Reading a nanobody interface on a plasmid stabilization protein

The surface this nanobody covers lies on a bacterial plasmid stabilization system protein, possibly a single domain of it. The patch is mostly helical, with some strand and a little loop, and it mixes hydrophobic side chains with charged ones.

Target sequence: MKIEYHPAIEDELRQIIKYYKESSAGLGTEFLNEFERQVLKIADNPRRWVAVKGTIRRSLMRRFPYVIYFRLVNDETLRVTVVKHQRRHPKKGVNRR

Starting nanobody: EVQLVESGGGLVQPGGSLTLSCAASGFILSLRYTAWYRQAPGKKRELVAGIDSDGSTKYMDSVKGRFTISRDNAKNSVYLQMNSLRAEDTAVYYCARSLRLTGDLSDVDHWGQGTLVTVSS

The two are predicted to dock like this:
Amino acid sequence: MKIEYHPAIEDELRQIIKYYKESSAGLGTEFLNEFERQVLKIADNPRRWVAVKGTIRRSLMRRFPYVIYFRLVNDETLRVTVVKHQRRHPKKGVNRR
Amino acid sequence: EVQLVESGGGLVQPGGSLTLSCAASGFILSLRYTAWYRQAPGKKRELVAGIDSDGSTKYMDSVKGRFTISRDNAKNSVYLQMNSLRAEDTAVYYCARSLRLTGDLSDVDHWGQGTLVTVSS
């Protein structure tokens, strides 16, 4: 499964990583490791998460209160479109493709 | 899966140039520390050049001024431009993802397969 990221994801991750670095040394790296682990888990069986709006699917991170939104571009390509706090900015990125 | 795929190695004469490429998949390369390491036969694998998430670079003394590490975020790739090559630069070159750029091999969490660079007249 090929993994693509919407251009906004890098900046979203940088802001989250910066936030956690200010809270505790090493926590930003732990967040990024967990994000990558969750994306790889999604890539192994993306249809495990049901669609929540159109073709967009949602996966919660276990250790951090963040949600990963994604869609299947086709049977071989996964596109991650949003990463955000599960309770902040509920409409952020909802129209991303 | 997290992958790093090197290319661009080959045979070159002393004083020549090569560009090594490393394509990353499964992670966003610009959010990580990425480095080139090399290992000559019978020698320890050593840090050659590294690039931080903020774009800061680090070089081993023997390659400073001759080698340039760079990153293309759009292609999720890192490069090593090697100029003024010497016989002592002969080694297998490895792309690496690292927790920090100290040269400690235990800081590397993913390695590429390696690409051979041979500098010989």
């Amino acid at each position: 499964m090929k993994i693509e990221y919407h251009p906004a994801i890098e900046d979203e991750l940088r802001q989250i990583i910066k936030y956690y670095k200010e809270s505790s040394a090493g926590l930003g790296t732990e967040f990024l490791n967990e994000f990558e682990r969750q994306v790889l888990k999604i890539a192994d069986n993306p249809r495990r998460w049901v669609a929540v709006k159109g073709t967009i699917r949602r996966s919660l991170m276990r250790r951090f209160p963040y949600v990963i939104y994604f869609r299947l571009v086709n049977d071989e390509t996964l596109r991650v479109t949003v990463v955000k706090h599960q309770r902040r900015h509920p409409k952020k990125g909802v129209n991303r493709r | 899966e997290v992958q790093l795929v090197e290319s661009g190695g080959g045979l070159v004469q002393p004083g020549g140039s090569l560009t090594l490429s490393c394509a990353a998949s499964g992670f966003i390369l610009s959010l990580r520390y990425t480095a080139w390491y090399r290992q000559a036969p019978g020698k320890k694998r050593e840090l050659v050049a590294g690039i931080d998430s903020d774009g800061s670079t680090k070089y081993m003394d023997s390659v400073k001024g001759r080698f340039t590490i760079s990153r293309d975020n759009a292609k999720n790739s890192v490069y090593l431009q090697m100029n003024s090559l010497r016989a002592e630069d002969t080694a297998v070159y490895y792309c690496a993802r690292s927790l920090r750029l100290t040269g400690d091999l235990s800081d590397v969490d993913h390695w590429g397969q390696g690409t051979l660079v041979t500098v010989s007249s």

The target's helices contribute I9, E10, L13, R14, L32, E36, L40 and A43, while I3 and Y5 lie in strand and M1 in a loop. Numbering runs sequentially along each chain and follows no antibody scheme. Every structure here is predicted, and every outcome is a computed assessment of the interface rather than a measurement. Each variant carries replacements in the binder and is compared with the parent, the best design up to that point.

What happens when S30A and Y33K are made together in CDR1? S30 hydrogen bonds to target E10 and R14 and also has a backbone hydrogen bond to R14, while Y33 has no lasting contact with the target.

Prediction: The pair is predicted to improve binding, and this variant becomes the parent. A30 keeps only the backbone bond, and K33 stays out of steady contact. Binder I28 and S53 gain backbone hydrogen bonds to target E36 and R14 respectively, while binder R97 loses its salt bridge with E36. The loop may settle more comfortably, though neither replacement can be credited alone.

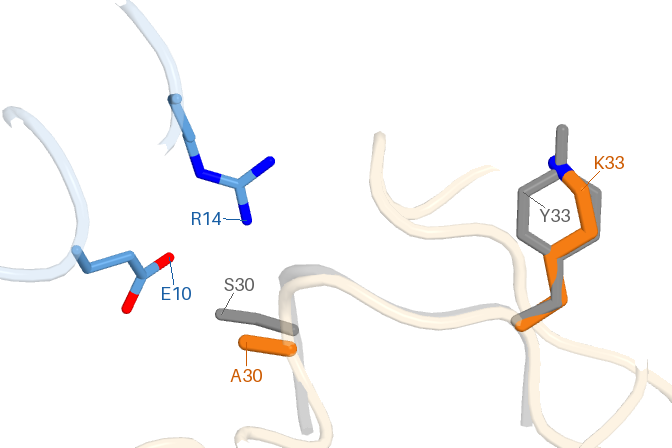
S30A and Y33K are shown with target E10 and R14, with old side chains in gray, new ones in orange and target residues in blue. Here and below, any dashes link polar atoms that lie close in one sampled model; the text counts only contacts that most of the models share.

What does R97Y do in CDR3? In the parent, R97 only grazes target E36.

Prediction: The variant is expected to be a much weaker binder and is set aside. Y97 brushes target N33 and E36. Such faint contacts explain little, but arginine's positive charge may be useful near the acidic E36 even without a steady salt bridge.

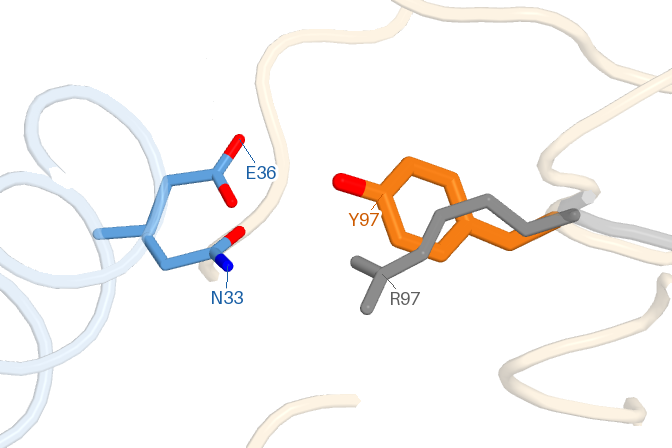
R97Y is shown with target N33 and E36.

How does R32Y in CDR1 fare? Binder R32 rests against target L32, hydrogen bonds to N33 and forms a salt bridge with E36.

Prediction: R32Y is predicted to stabilize the complex and is carried forward. Tyrosine keeps the contact with target L32 and hydrogen bonds to E36. Binder G26 gains a backbone hydrogen bond to target Y5, and binder I28 trades its backbone bond to E36 for packing against target I9 and E10. A ring tipped with a hydroxyl plausibly suits a spot where leucine adjoins glutamate.

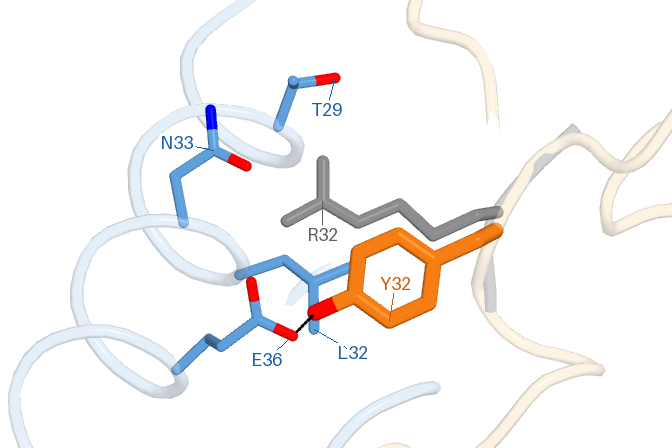
R32Y is shown with target T29, L32, N33 and E36.

What follows from G26I in CDR1? Glycine has no side chain, and its contact is the backbone hydrogen bond to target Y5.

Prediction: This replacement is predicted to impair binding severely, so the parent stands. I26 keeps the bond and lies against target I3, E36 and L40, and binder F27 now packs with E36. However, binder I28 loses target I9 and binder L31 loses target E10. A branched side chain here may add contacts at the expense of the rest of the loop.

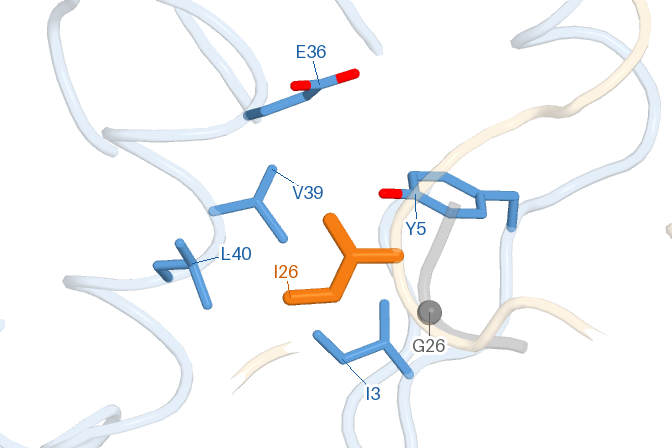
G26I appears with target I3, Y5, E36, V39 and L40.

What about a larger ring, through Y32W? Binder Y32 packs against target L32 and hydrogen bonds to E36.

Prediction: A much weaker binder is expected, and tyrosine stays. W32 keeps both interactions and also packs against target E36, but the nanobody shifts and its G26 loses the bond to target Y5. The indole may fit only by displacing the loop.

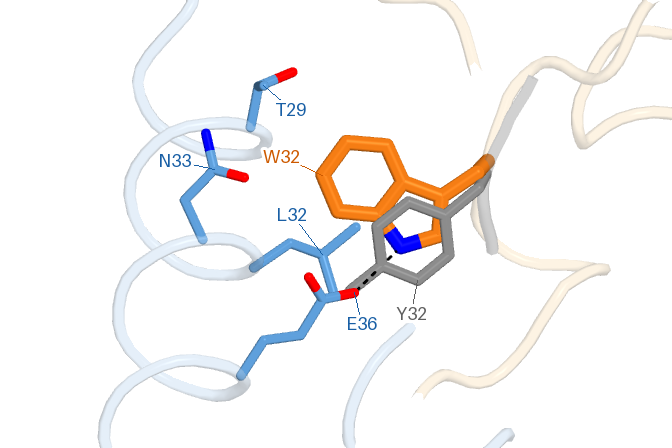
Y32W appears with target T29, L32, N33 and E36.

How do F27Y and L31W act together in CDR1? F27 lightly touches target Y5 and E36, while L31 nestles among target E10, L13, R14 and L32.

Prediction: Together they are predicted to destabilize the complex greatly, and neither is kept. No reliable bound arrangement emerges, so new contacts cannot be read. Crowding by tryptophan is a reasonable guess, but this variant cannot separate the two replacements.

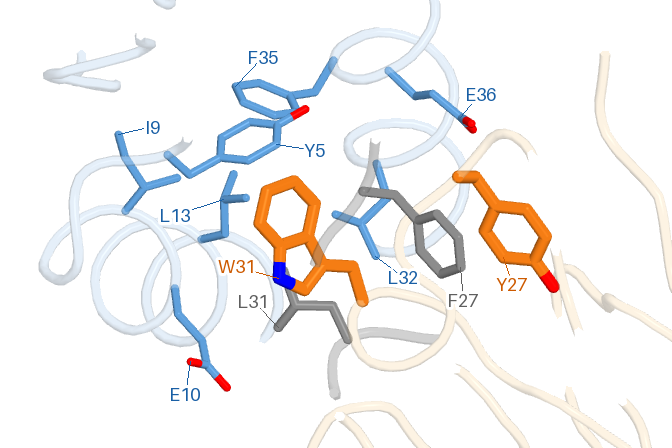
F27Y and L31W are shown with target residues including Y5, E10, L13, L32 and E36.

What is the effect of I28S in CDR1? I28 sits against target Y5, I9 and E10.

Prediction: Binding is predicted to be heavily impaired, and I28 remains. The nanobody can no longer be placed with confidence. Small, polar serine probably cannot supply the nonpolar surface that isoleucine offers this patch.

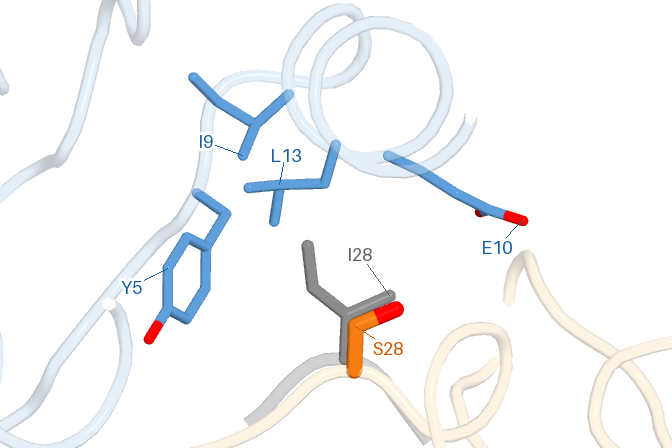
I28S is laid onto the parent's pose beside target Y5, I9, E10 and L13.

What does F27Y do by itself? F27 makes only glancing contact with target Y5 and E36.

Prediction: Predicted binding is essentially unchanged, and the parent is retained. Y27 touches the same residues just as lightly. This points to L31W as the likely source of the loss when the two were combined.

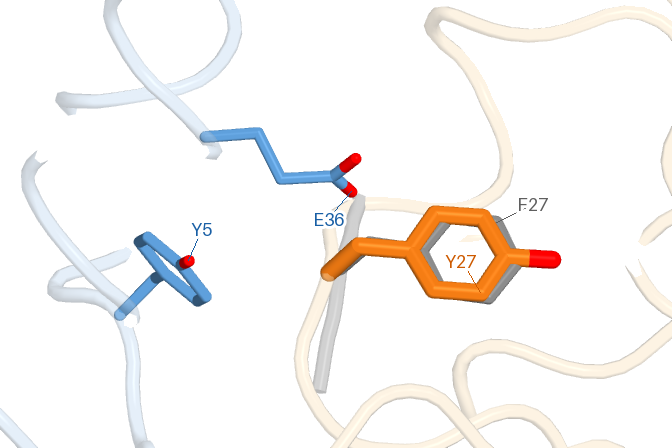
F27Y is shown with target Y5 and E36.

What comes of pairing L31F with S56D in CDR2? L31 contacts target E10, L13, R14 and L32, whereas S56 has no consistent partner on the target.

Prediction: The variant is expected to be a far weaker binder and is dropped. F31 keeps leucine's partners and adds target I17, D56 still has none, and the binder's framework R71 is no longer near the like charge of target R14. These contacts do not explain the loss, which could come from the ring's bulk or the added negative charge.

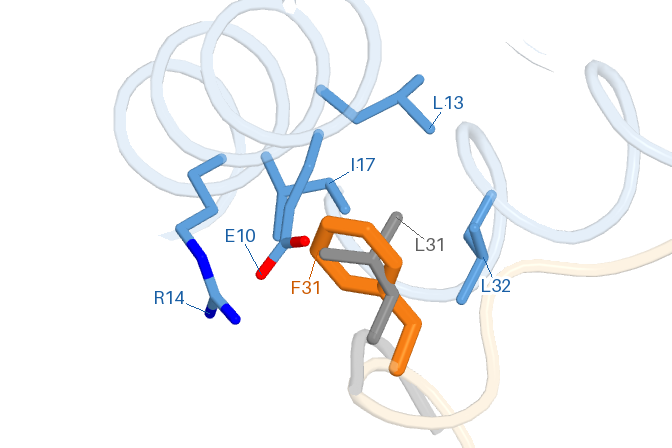
L31F is shown with target E10, L13, R14, I17 and L32.

How does the complex respond to G26M with I28F? G26 has its backbone bond to target Y5, and I28 packs against target Y5, I9 and E10.

Prediction: The pair is predicted to destabilize it strongly, leaving the parent in place. M26 keeps the bond and reaches target I3, while F28 adds target L13 to isoleucine's partners. Binder A30 loses its backbone bond to target R14, binder L31 exchanges target E10 for I17, and binder R71 is no longer close to R14. Extra bulk from either replacement may distort CDR1.

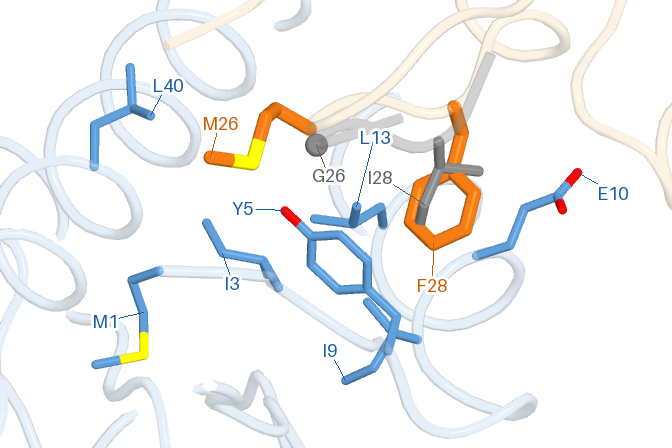
G26M and I28F appear with target residues including I3, Y5, I9, E10 and L13.

What if R97Q removes a charge from CDR3? In the present parent, R97 again forms a salt bridge with target E36.

Prediction: R97Q is predicted to impair binding greatly and is not adopted. The binding position becomes uncertain. Glutamine and tyrosine can both hydrogen bond, yet both fare poorly here, which suggests that the positive charge matters.

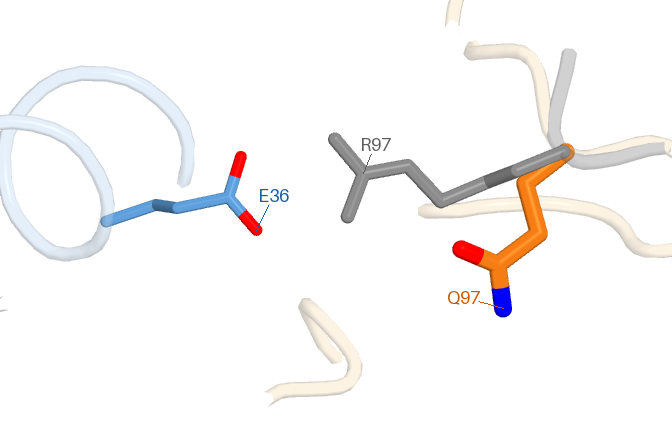
R97Q is laid onto the parent's pose beside target E36.

How does G26R turn out? The parent's glycine still offers just the backbone hydrogen bond to target Y5.

Prediction: This variant is expected to be a stronger binder and becomes the parent. R26 preserves that bond, lies against target I3 and L40, and hydrogen bonds to the backbone of target M1, with no contacts lost elsewhere. Its flexible stem seems to cover the hydrophobic residues without the disturbance isoleucine causes, while its polar tip finds a partner.

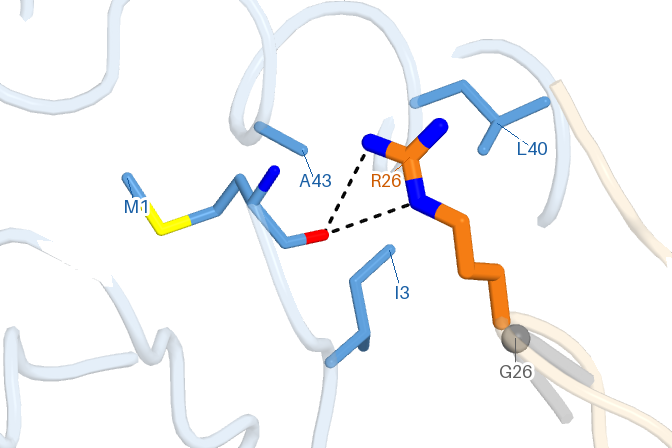
G26R is shown with target M1, I3, L40 and A43.

What happens when R26G is combined with S53L in CDR2? R26 engages target M1, I3, Y5 and L40, and S53 has a backbone hydrogen bond to target R14.

Prediction: The complex is predicted to be greatly destabilized, so both parent residues stay. G26 retains only the bond to target Y5, and L53 has no steady contact. The nanobody shifts, and its R71 is no longer near target R14. Losing arginine's contacts probably accounts for some of the decline, and S53L may add to it.

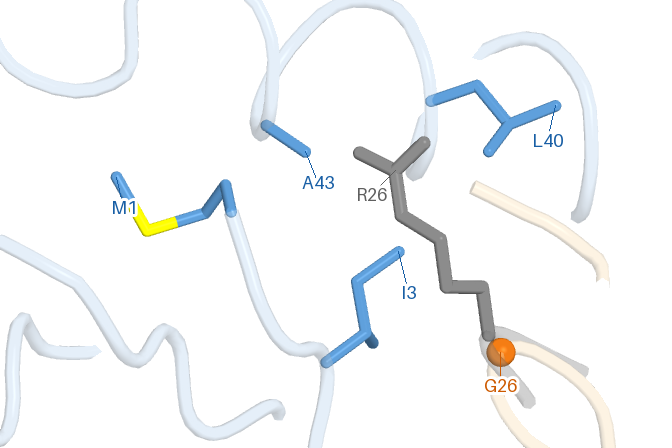
R26G is shown with target M1, I3, L40 and A43.

What does I28V, which removes a single carbon, do? I28 rests on target Y5, I9 and E10.

Prediction: A far weaker binder is expected, and the parent is unchanged. V28 still meets target Y5 and E10 but misses I9, and binder L31 loses its packing with target E10. Isoleucine's extra reach appears to help seat the loop.

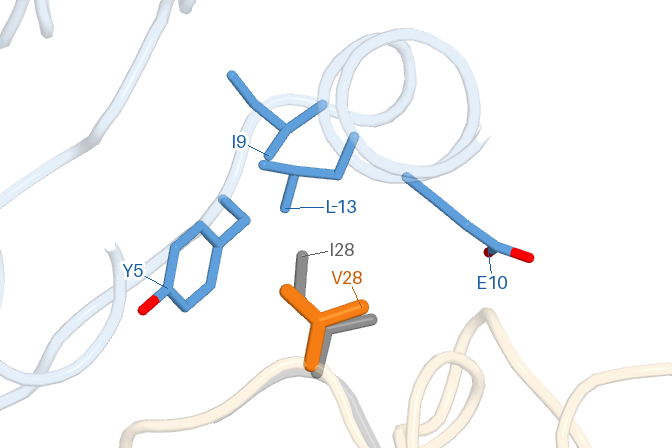
I28V appears with target Y5, I9, E10 and L13.

Where does R26T lead? R26 hydrogen bonds to the backbone of target M1, covers I3 and L40, and has the backbone bond to Y5.

Prediction: R26T is predicted to impair binding and is not kept. Threonine preserves the contacts with target I3, L40 and Y5 but lacks the bond to M1. That suggests arginine's long polar reach contributes something beyond packing.

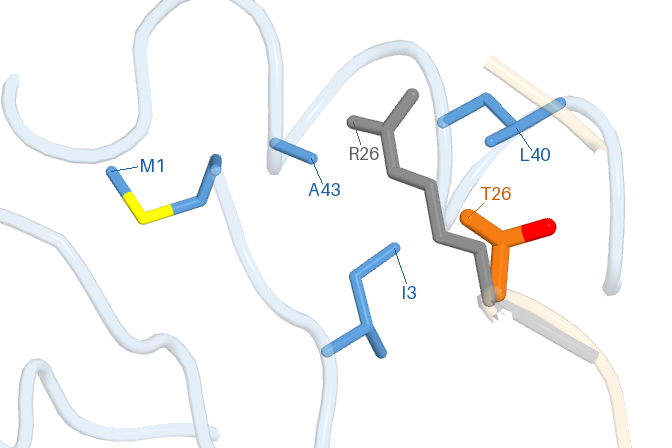
R26T appears with target M1, I3, L40 and A43.

How does I28F behave as a lone replacement? The parent's I28 contacts target Y5, I9 and E10.

Prediction: It is predicted to destabilize the complex severely, and isoleucine stays. There is no dependable binding geometry to inspect. Taken with the serine and valine results, this implies that position 28 depends on shape as well as hydrophobicity.

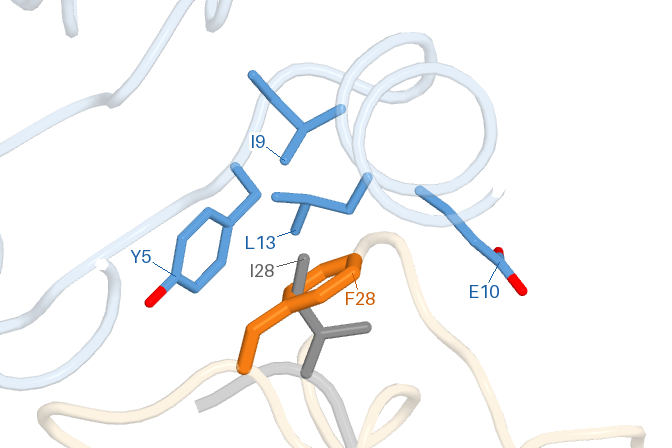
I28F is shown with target Y5, I9, E10 and L13.

What is the result of L31Y? L31 lies among target E10, L13, R14 and L32.

Prediction: The variant is expected to be a much weaker binder and is discarded. Its placement on the target is unresolved. Every variant with an aromatic residue at position 31 has fared badly, and this one isolates the replacement, suggesting that the site suits leucine's compact shape better than a rigid ring.

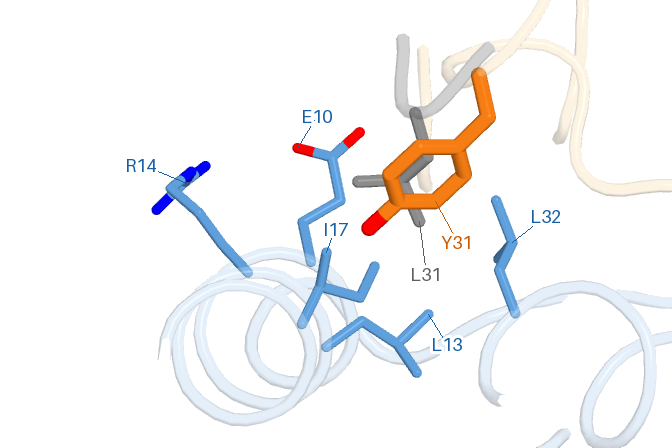
L31Y is shown with target E10, L13, R14, I17 and L32.

What do R26F and Y32W do in combination? R26 contacts target M1, I3, Y5 and L40, while binder Y32 packs against target L32 and hydrogen bonds to E36.

Prediction: They are predicted to impair binding sharply, and the parent holds. F26 covers target I3 and L40 but loses the bonds to M1 and Y5. W32 keeps the bond to target E36 and spreads over T29, L32, N33 and E36. The broader packing apparently cannot offset lost hydrogen bonds or a poorer fit, though each replacement's share is unknown.

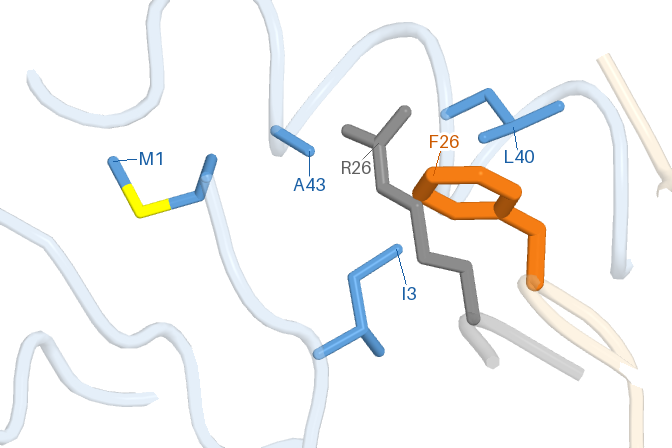
R26F is shown with target M1, I3, L40 and A43.

How do I28N and Y32D fare together? I28 meets target Y5, I9 and E10, and binder Y32 meets target L32 and E36.

Prediction: The pair is predicted to destabilize the complex greatly and is left behind. No trustworthy bound structure results. Asparagine brings polarity to a largely nonpolar contact and aspartate may repel target E36, so either could be responsible.

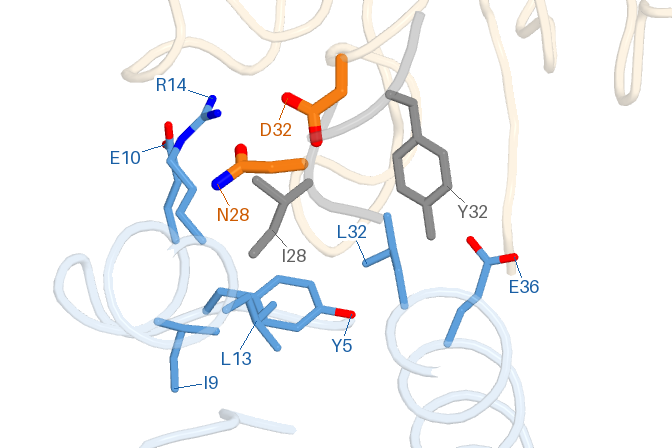
I28N and Y32D are laid onto the parent's pose with target residues including Y5, I9, E10, L32 and E36.

The best design overall carries G26R, S30A, R32Y and Y33K. Its interface is modelled with confidence, and it is expected to be a much stronger binder than the starting nanobody.

Final sequence: EVQLVESGGGLVQPGGSLTLSCAASRFILALYKTAWYRQAPGKKRELVAGIDSDGSTKYMDSVKGRFTISRDNAKNSVYLQMNSLRAEDTAVYYCARSLRLTGDLSDVDHWGQGTLVTVSS

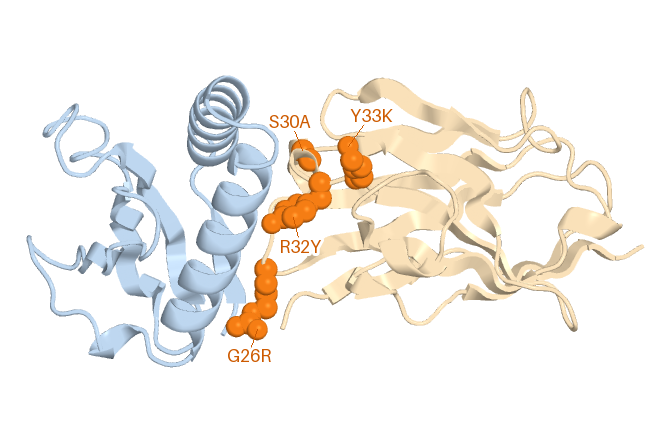
The whole final complex is shown with the target in pale blue, the binder in pale orange and the side chains that differ from the start as orange spheres.

The predictions favor an interface carried mainly by CDR1. At binder position 26 they favor arginine, long enough to lie across target I3 and L40 and hydrogen bond to M1 while the backbone bond to Y5 is preserved. The center calls for closely fitted aliphatic side chains: isoleucine at 28 against target Y5, I9 and E10, and leucine at 31 among target E10, L13, R14 and L32. Target E36 is best met by a hydrogen bond from binder Y32 and a salt bridge from binder R97. Small residues at binder positions 30 and 53 accompany backbone bonds to target R14, and position 27 accepts either phenylalanine or tyrosine.

The predictions disfavor smaller, polar or aromatic residues at binder position 28, rings at 31, tryptophan at 32, isoleucine or threonine at 26, and loss of the charge at 97. On this surface, they favor added contacts when the rest of CDR1 keeps its packing and its hold on target Y5 and R14.